Scientist: One glutamate on our target, the DUF2489 domain-containing protein from Shewanella gelidii, has the tail of a 92-residue minibinder gathered around it.

The target sequence: MTSYAAYLLFKLKKQNMAQKQEQQRQSKLQQQKRNAIYADIRYIAQAMIDDRCELSEGVMRIAKLFEQAAMAEHVQTEYPGIFAHFAVIEHHPIMNARKQLDKQARMKLDLKRMKSESKLEQSILEDAKKLIDFNNKIH

The starting binder: MSEEEELMEALWRLMQRVKKRLREMRRRRLKRRRRSRLERLFRRLRRAYRAFAPSGDDDDREVLRRVIERLRRRLRLMDSDDEEKKPLDYLW

This is the structural model for those sequences.
Amino acid sequence: MTSYAAYLLFKLKKQNMAQKQEQQRQSKLQQQKRNAIYADIRYIAQAMIDDRCELSEGVMRIAKLFEQAAMAEHVQTEYPGIFAHFAVIEHHPIMNARKQLDKQARMKLDLKRMKSESKLEQSILEDAKKLIDFNNKIH
Amino acid sequence: MSEEEELMEALWRLMQRVKKRLREMRRRRLKRRRRSRLERLFRRLRRAYRAFAPSGDDDDREVLRRVIERLRRRLRLMDSDDEEKKPLDYLW
């Protein structure tokens, strides 16, 4: 084996190690992001149970967190109350977009949200109770 | 007085009770965090009142009863717990 060939093999191995270290760093960052999402889901679920959070607020935020974790399709059958209510409210304008609605449109959407929230209240709270220790039970 | 009118009056009385507490808290300059929670509760009561005021549907009556019960419970919990660590109600 020539000295130049040995040099090239060493250089390639060094590049492969650097690439592997970067892949490990990225994997740890992704796991940290997922763990933060899971912690937020548990916190919101507990607040819903404790009546510190409106159920529609909790449903919207938990469903969005599942979407951020790329899990929404996987968990829809496990949390049917949350995702049934989310289907009703997910496209309702919120925050500034809600303020731009005329008054009657805003009131009609508020009524629809409150009706769905009331009809699904028990199912949503059952789902929240399952979510308070979320992360240890994902398959 | 119909059951729906009784429920709307109960909701209005809850609104006045919370409004009175907000005035008292402002006068006494009590905790801003607890005052902010009560302000959010007042807004939710007012929104429920406006949304159900034109309603006469029997299905709406049961919904209104459950909304009132939940808001009463929320107010009672605020009386026993002065701390909210992370604000959660801001989308609506």

Colleague: That is target E57. All the structures and binding outcomes we discuss are computed, not measured. Changes are always in the binder, and each design builds on the template, the best design so far.

Scientist: What does R66E/R74N/W92T do?

Colleague: In helix 3, R66 hydrogen-bonds to the backbone of target S118, and R74 forms a salt bridge with target E54. The terminal W92 nestles among target M60, I89 and I94. Predicted binding is much weaker, with no reliable placement of the binder. Threonine probably underfills that hydrophobic pocket, though either lost arginine could also matter.

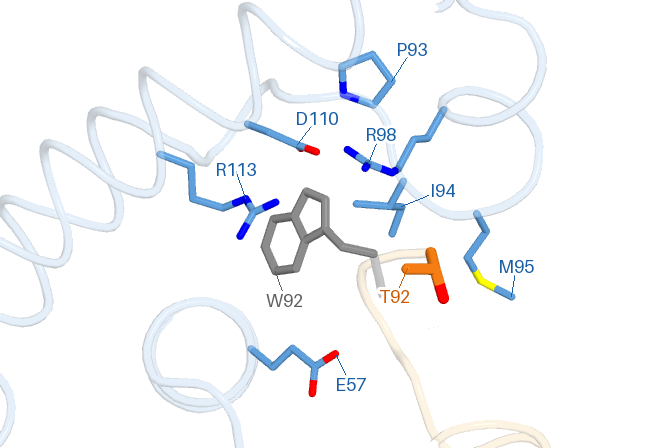
W92T, old side chain gray and new orange, with target residues including E57, I94 and R113 in blue. Each close-up shows one of several predicted models, with close polar atoms joined by dashes; the text goes by what most predictions agree on, which may be fewer bonds.

Scientist: And V63F/R74A?

Colleague: V63, in helix 3, rests against target K115 and S118, while R74 pairs with target E54. The modelled interaction gets much weaker, and no convincing complex emerges. Crowding by the ring or the missing salt bridge could be responsible.

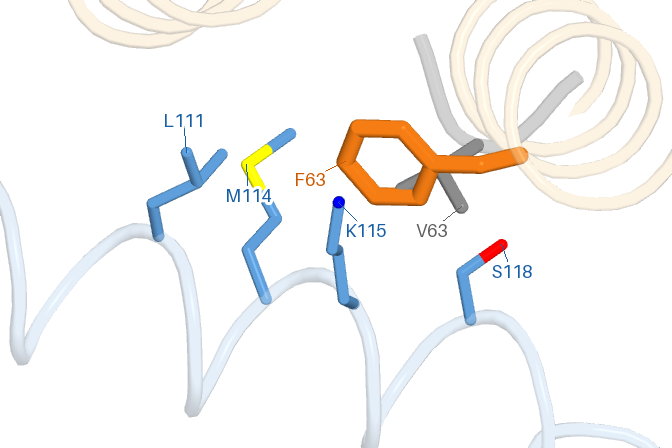
V63F with target L111, M114, K115 and S118.

Scientist: How about R74Q/D89K?

Colleague: R74 bridges to target E54, and D89 in the tail lies near the like charges of target E54 and E57. The pair is predicted to be tolerated, with no gain, so the template stays. Q74 touches target D51 and the K89 backbone bonds to target R61, but other tail hydrogen bonds disappear. Relieved repulsion may offset the losses.

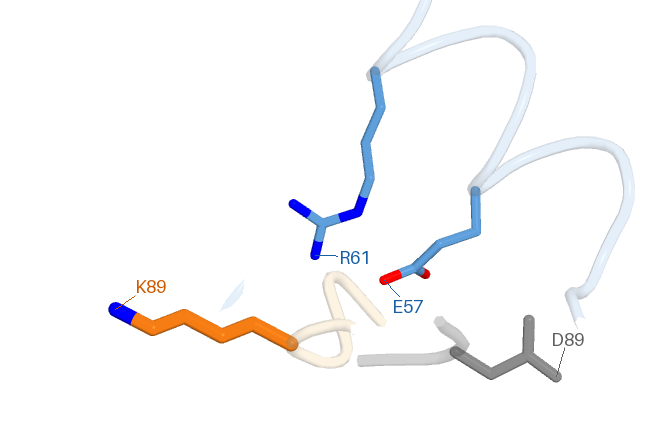
D89K beside target E57 and R61, with the old binder overlaid on the new pose.

Scientist: What happens with R44E/L88I/L91I?

Colleague: R44, in helix 2, pairs with target E54 but sits near the positive target R113. In the tail, L88 touches target Y43 and C53, and L91 touches target E57, M60, I94 and M95. This design is predicted to bind better and becomes the template. E44 bridges to target R113, I88 also reaches target A47, and I91 keeps only target E57. The new charge pairing and I88's packing may help, but neither is isolated.

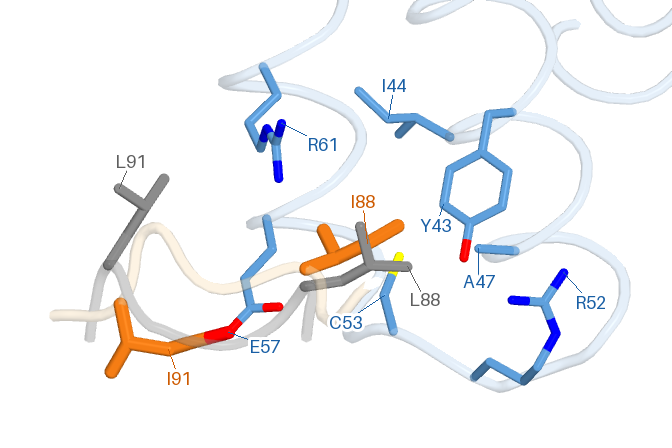
L88I/L91I with target residues including Y43, A47, C53 and E57.

Scientist: On that template, what about D60Q/R70Q?

Colleague: Both sit in helix 3 and form salt bridges, D60 with target K115 and R70 with target E117 and E121. The predicted effect is strongly negative. The binder docks differently, and neither glutamine holds a lasting contact, suggesting that these charges help position the helix.

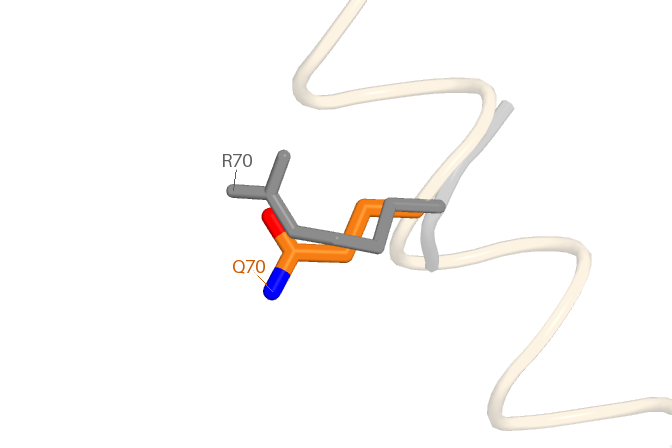
R70Q, with the old binder overlaid on the new pose and no target residue near enough to draw.

Scientist: And R70I/D89T?

Colleague: R70 pairs with those same glutamates, while D89 now only grazes target E57 and R61. This is predicted to bind far worse, without a dependable pose. Since D89 touches so little, losing the arginine is the likelier cause.

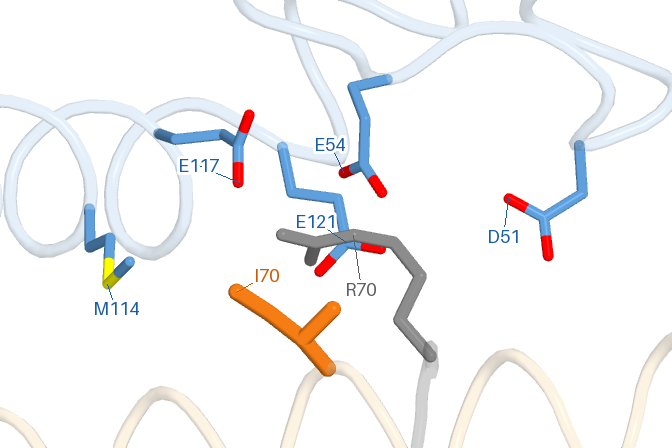
R70I with target D51, E54, M114, E117 and E121.

Scientist: What comes of K85R/W92F?

Colleague: K85, in the tail, lies against target R52, and W92 occupies the pocket of target S56, M60, I89, I94 and R113. The modelled interaction gets stronger, and both changes enter the template. R85 forms a salt bridge with target D50, while F92 keeps the pocket contacts and adds target E57. A smaller aromatic ring seems sufficient, though the gain could come from either change.

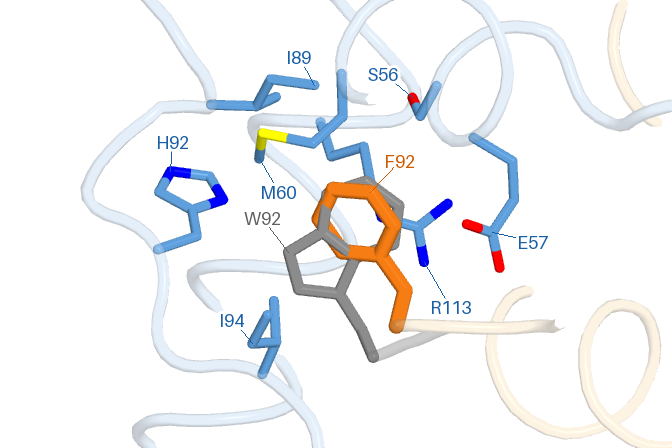
W92F amid target residues including S56, M60, I89 and I94.

Scientist: How does F52E/R70L fare?

Colleague: F52, in helix 2, covers target L111 and M114, and R70 here bridges to target D51 and E121. Predicted binding is much weaker. The binder shifts: E52 pairs with target K115, but L70 has no stable partner and E44 loses target R113. The new salt bridge apparently cannot replace the ring and the arginine.

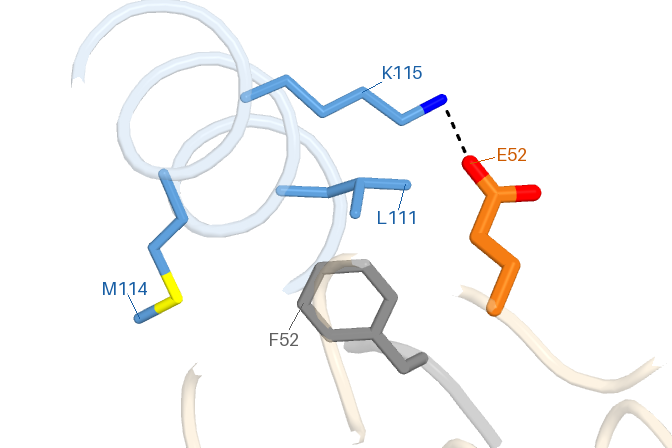
F52E with target L111, M114 and K115.

Scientist: What about R40I/R47Y/R73P?

Colleague: In helix 2, R40 brushes target E54 and R47 lies against target R98 and D110. In helix 3, R73 pairs with target D51. The combination is predicted to be very damaging. The binder sits differently, with all three new residues disengaged. Proline may distort the helix besides removing a salt bridge.

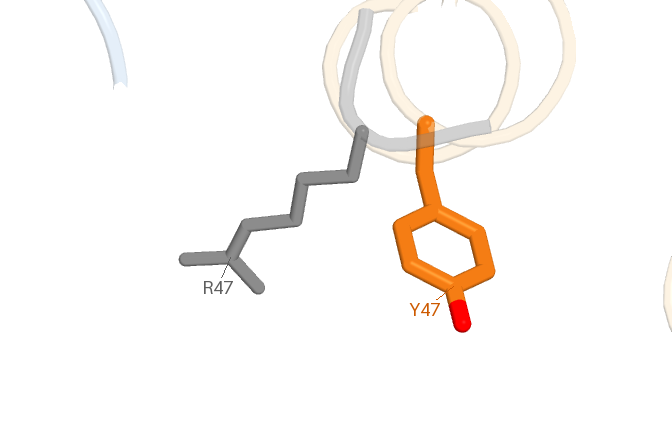
R47Y, with the old binder superimposed on the new pose and no target residue within drawing range.

Scientist: And A51E/K86Y/I91L?

Colleague: A51, in helix 2, touches target L111. In the tail, K86 meets target D40 and Y43, and I91 now contacts target E57, M60, I94 and M95. The modelled interaction gets far weaker, leaving the placement uncertain. Leucine at 91 was compatible with the starting complex, so I suspect the charge beside target L111 or the lost lysine.

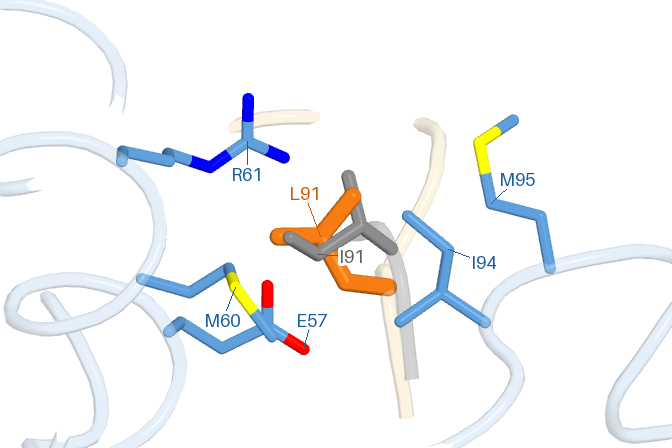
I91L with target E57, M60, R61, I94 and M95.

Scientist: What does R50D/R66H do?

Colleague: R50, in helix 2, sits near the like charge of target K103, and R66 bonds to the backbone of target S118. Predicted binding is stronger, making this the template. D50 rests on target M107, and H66 both touches and hydrogen-bonds to target S118 and E121. Less repulsion, a better polar fit, or both may explain it.

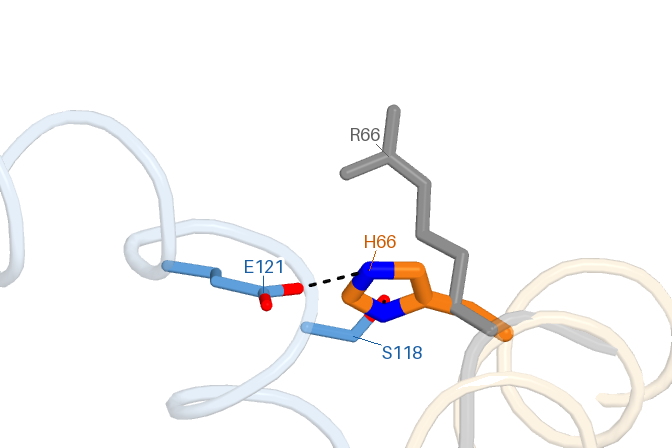
R66H with target S118 and E121.

Scientist: How about V63T/R74K/Y90N?

Colleague: V63 contacts target K115 and S118, R74 meets target D51 and E54, and Y90 in the tail leans on target E57. This design is predicted to bind much worse. T63 retains its neighbours and K74 the salt bridge, but N90 moves to target E54, and binder E44 loses target R113. Several small disturbances may add up.

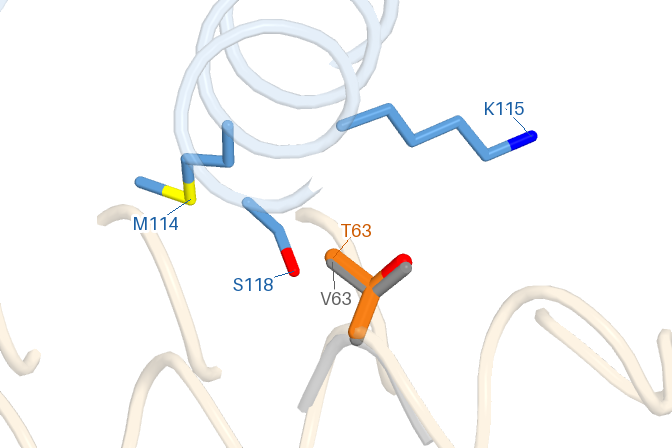
V63T with target M114, K115 and S118.

Scientist: And L64M/Y90N?

Colleague: L64, in helix 3, has no regular target partner, while Y90 lies on target E57. The predicted effect is negative. M64 stays out of contact, and N90 only skims target E54 and E57. Lost ring packing is plausible, although methionine could act within the binder.

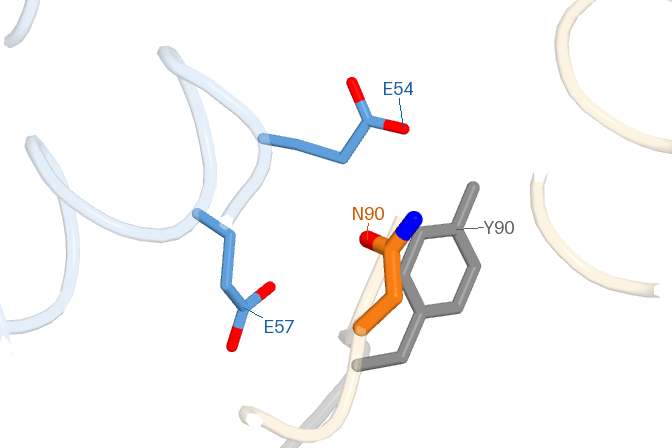
Y90N with target E54 and E57.

Scientist: What happens with F52L/D89M?

Colleague: F52 spans target L111 and M114, and D89 hardly reaches target E57 and R61. Predicted binding is far weaker. L52 keeps only target L111, while M89 remains peripheral. That suggests the patch needs the ring's reach as well as its hydrophobicity.

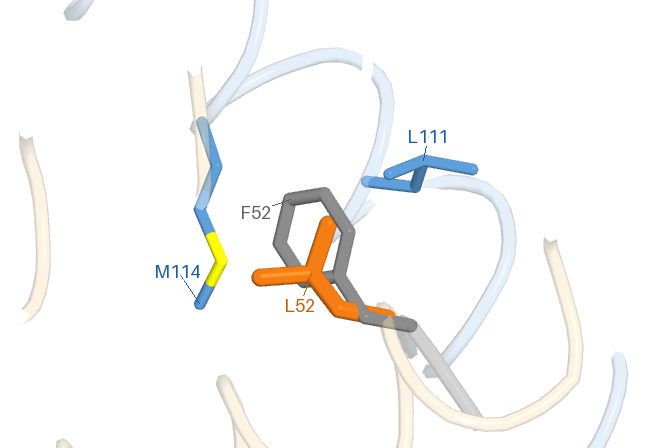
F52L with target L111 and M114.

Scientist: What about R47A/A51I/H66K?

Colleague: R47 contacts target R98 and D110, A51 touches target L111, and H66 bonds to target S118 and E121. Together these changes are predicted to be highly damaging. I51 spreads across target M107, D110, L111 and M114, but A47 makes little contact and K66 loses target E121. The extra packing may not repay those losses, or the bulk may itself interfere.

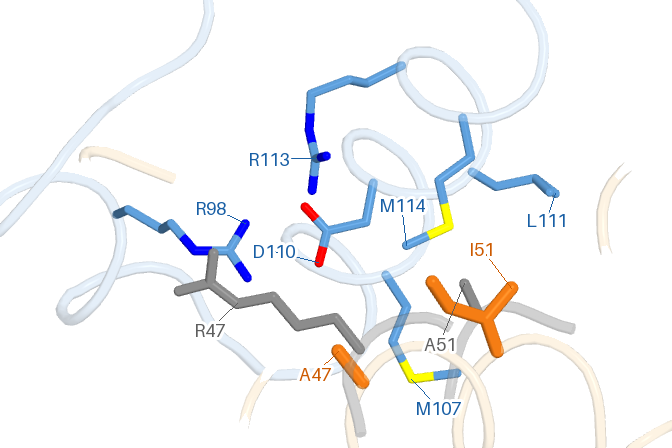
R47A/A51I with target residues including R98, D110, L111 and M114.

Scientist: And R47A/V63T?

Colleague: R47 again starts against target R98 and D110, and V63 against target K115 and S118. The modelled interaction gets weaker. T63 keeps valine's contacts, whereas A47 scarcely reaches the target, and binder F92 loses its backbone bond to target E57. Arginine's length may be useful despite the positive charges nearby, though threonine could share the blame.

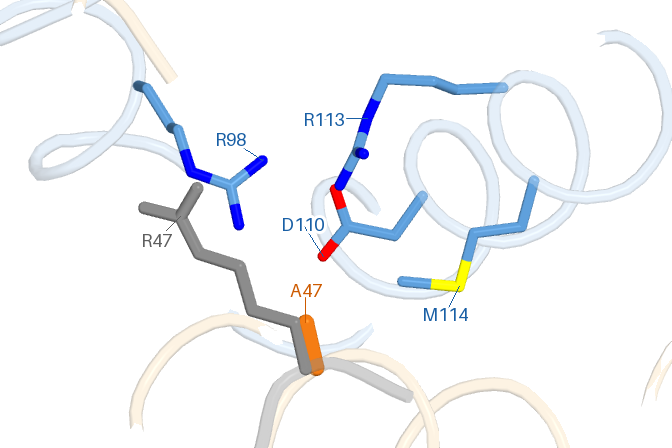
R47A with target R98, D110, R113 and M114.

Scientist: How does V18L/R26E/D60I fare?

Colleague: V18 and R26, in helix 1, make no consistent target contact, while D60 pairs with target K115. The predicted effect is strongly negative. I60 merely grazes that lysine, and the binder shifts, bringing other helix 1 residues onto the target. As with the design containing D60Q, this suggests the salt bridge helps set the orientation.

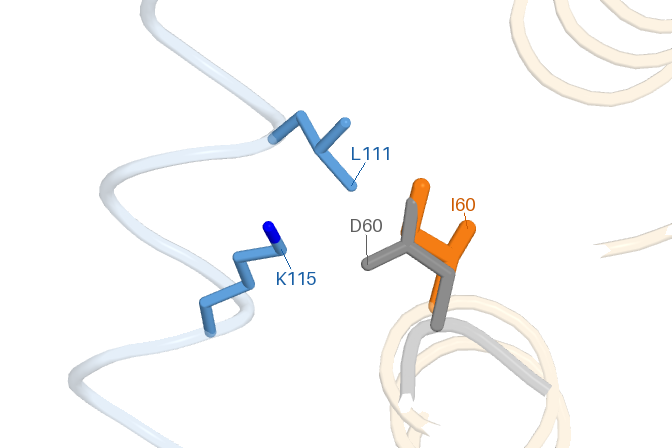
D60I with target L111 and K115.

Scientist: What does V67F/Y90R do?

Colleague: V67, in helix 3, lightly touches target M114, and Y90 rests on target E57. The design is predicted to bind much worse. F67 presses against target M114, R90 disengages, and binder F52 loses target M114. The added ring may displace F52, compounding the loss of tyrosine.

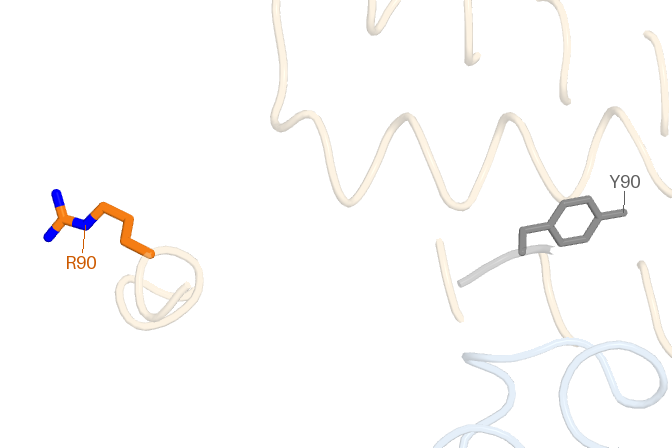
Y90R, with the old binder overlaid on the new pose and no target residue close enough to show.

Scientist: Which design is best overall?

Colleague: The one carrying R44E/R50D/R66H/K85R/L88I/L91I/W92F. Its predicted binding is much stronger than the starting design's, and its interface is modelled with confidence.

Its sequence: MSEEEELMEALWRLMQRVKKRLREMRRRRLKRRRRSRLERLFRELRRAYDAFAPSGDDDDREVLRHVIERLRRRLRLMDSDDEERKPIDYIF

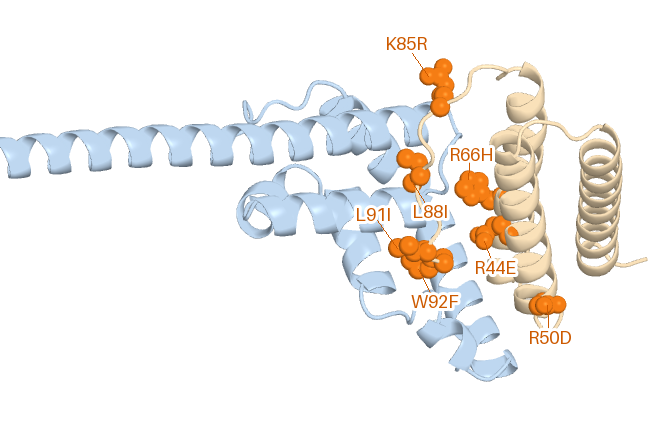
The whole final complex, target pale blue and binder pale orange, with side chains that differ from the start as orange spheres.

Scientist: So what does this target want from a binder?

Colleague: The changes came in groups, so individual preferences are inferences. Along binder helix 3, the predictions favor complementary charges: D60 facing target K115, and R70 and R73 facing target D51 and E121. H66 adds hydrogen bonds to target S118 and E121. R74 pairs with target E54, although glutamine there is tolerated alongside D89K.

On helix 2, they favor a small A51 and an aromatic F52 over the hydrophobic patch of target L111 and M114. Around these sit an acidic E44 for target R113, a long R47 reaching target D110, and aspartate rather than arginine at 50, near target K103.

In the tail, they favor hydrophobic and aromatic side chains: I88 against target Y43, A47 and C53, Y90 over target E57, and I91 and F92 against target M60 and I94, with their backbones bonding to target E57.

The predictions argue against removing the charge at binder positions 60 or 70, giving up the rings at 52, 90 or 92, adding bulk at 51, 63 or 67, and putting proline into helix 3.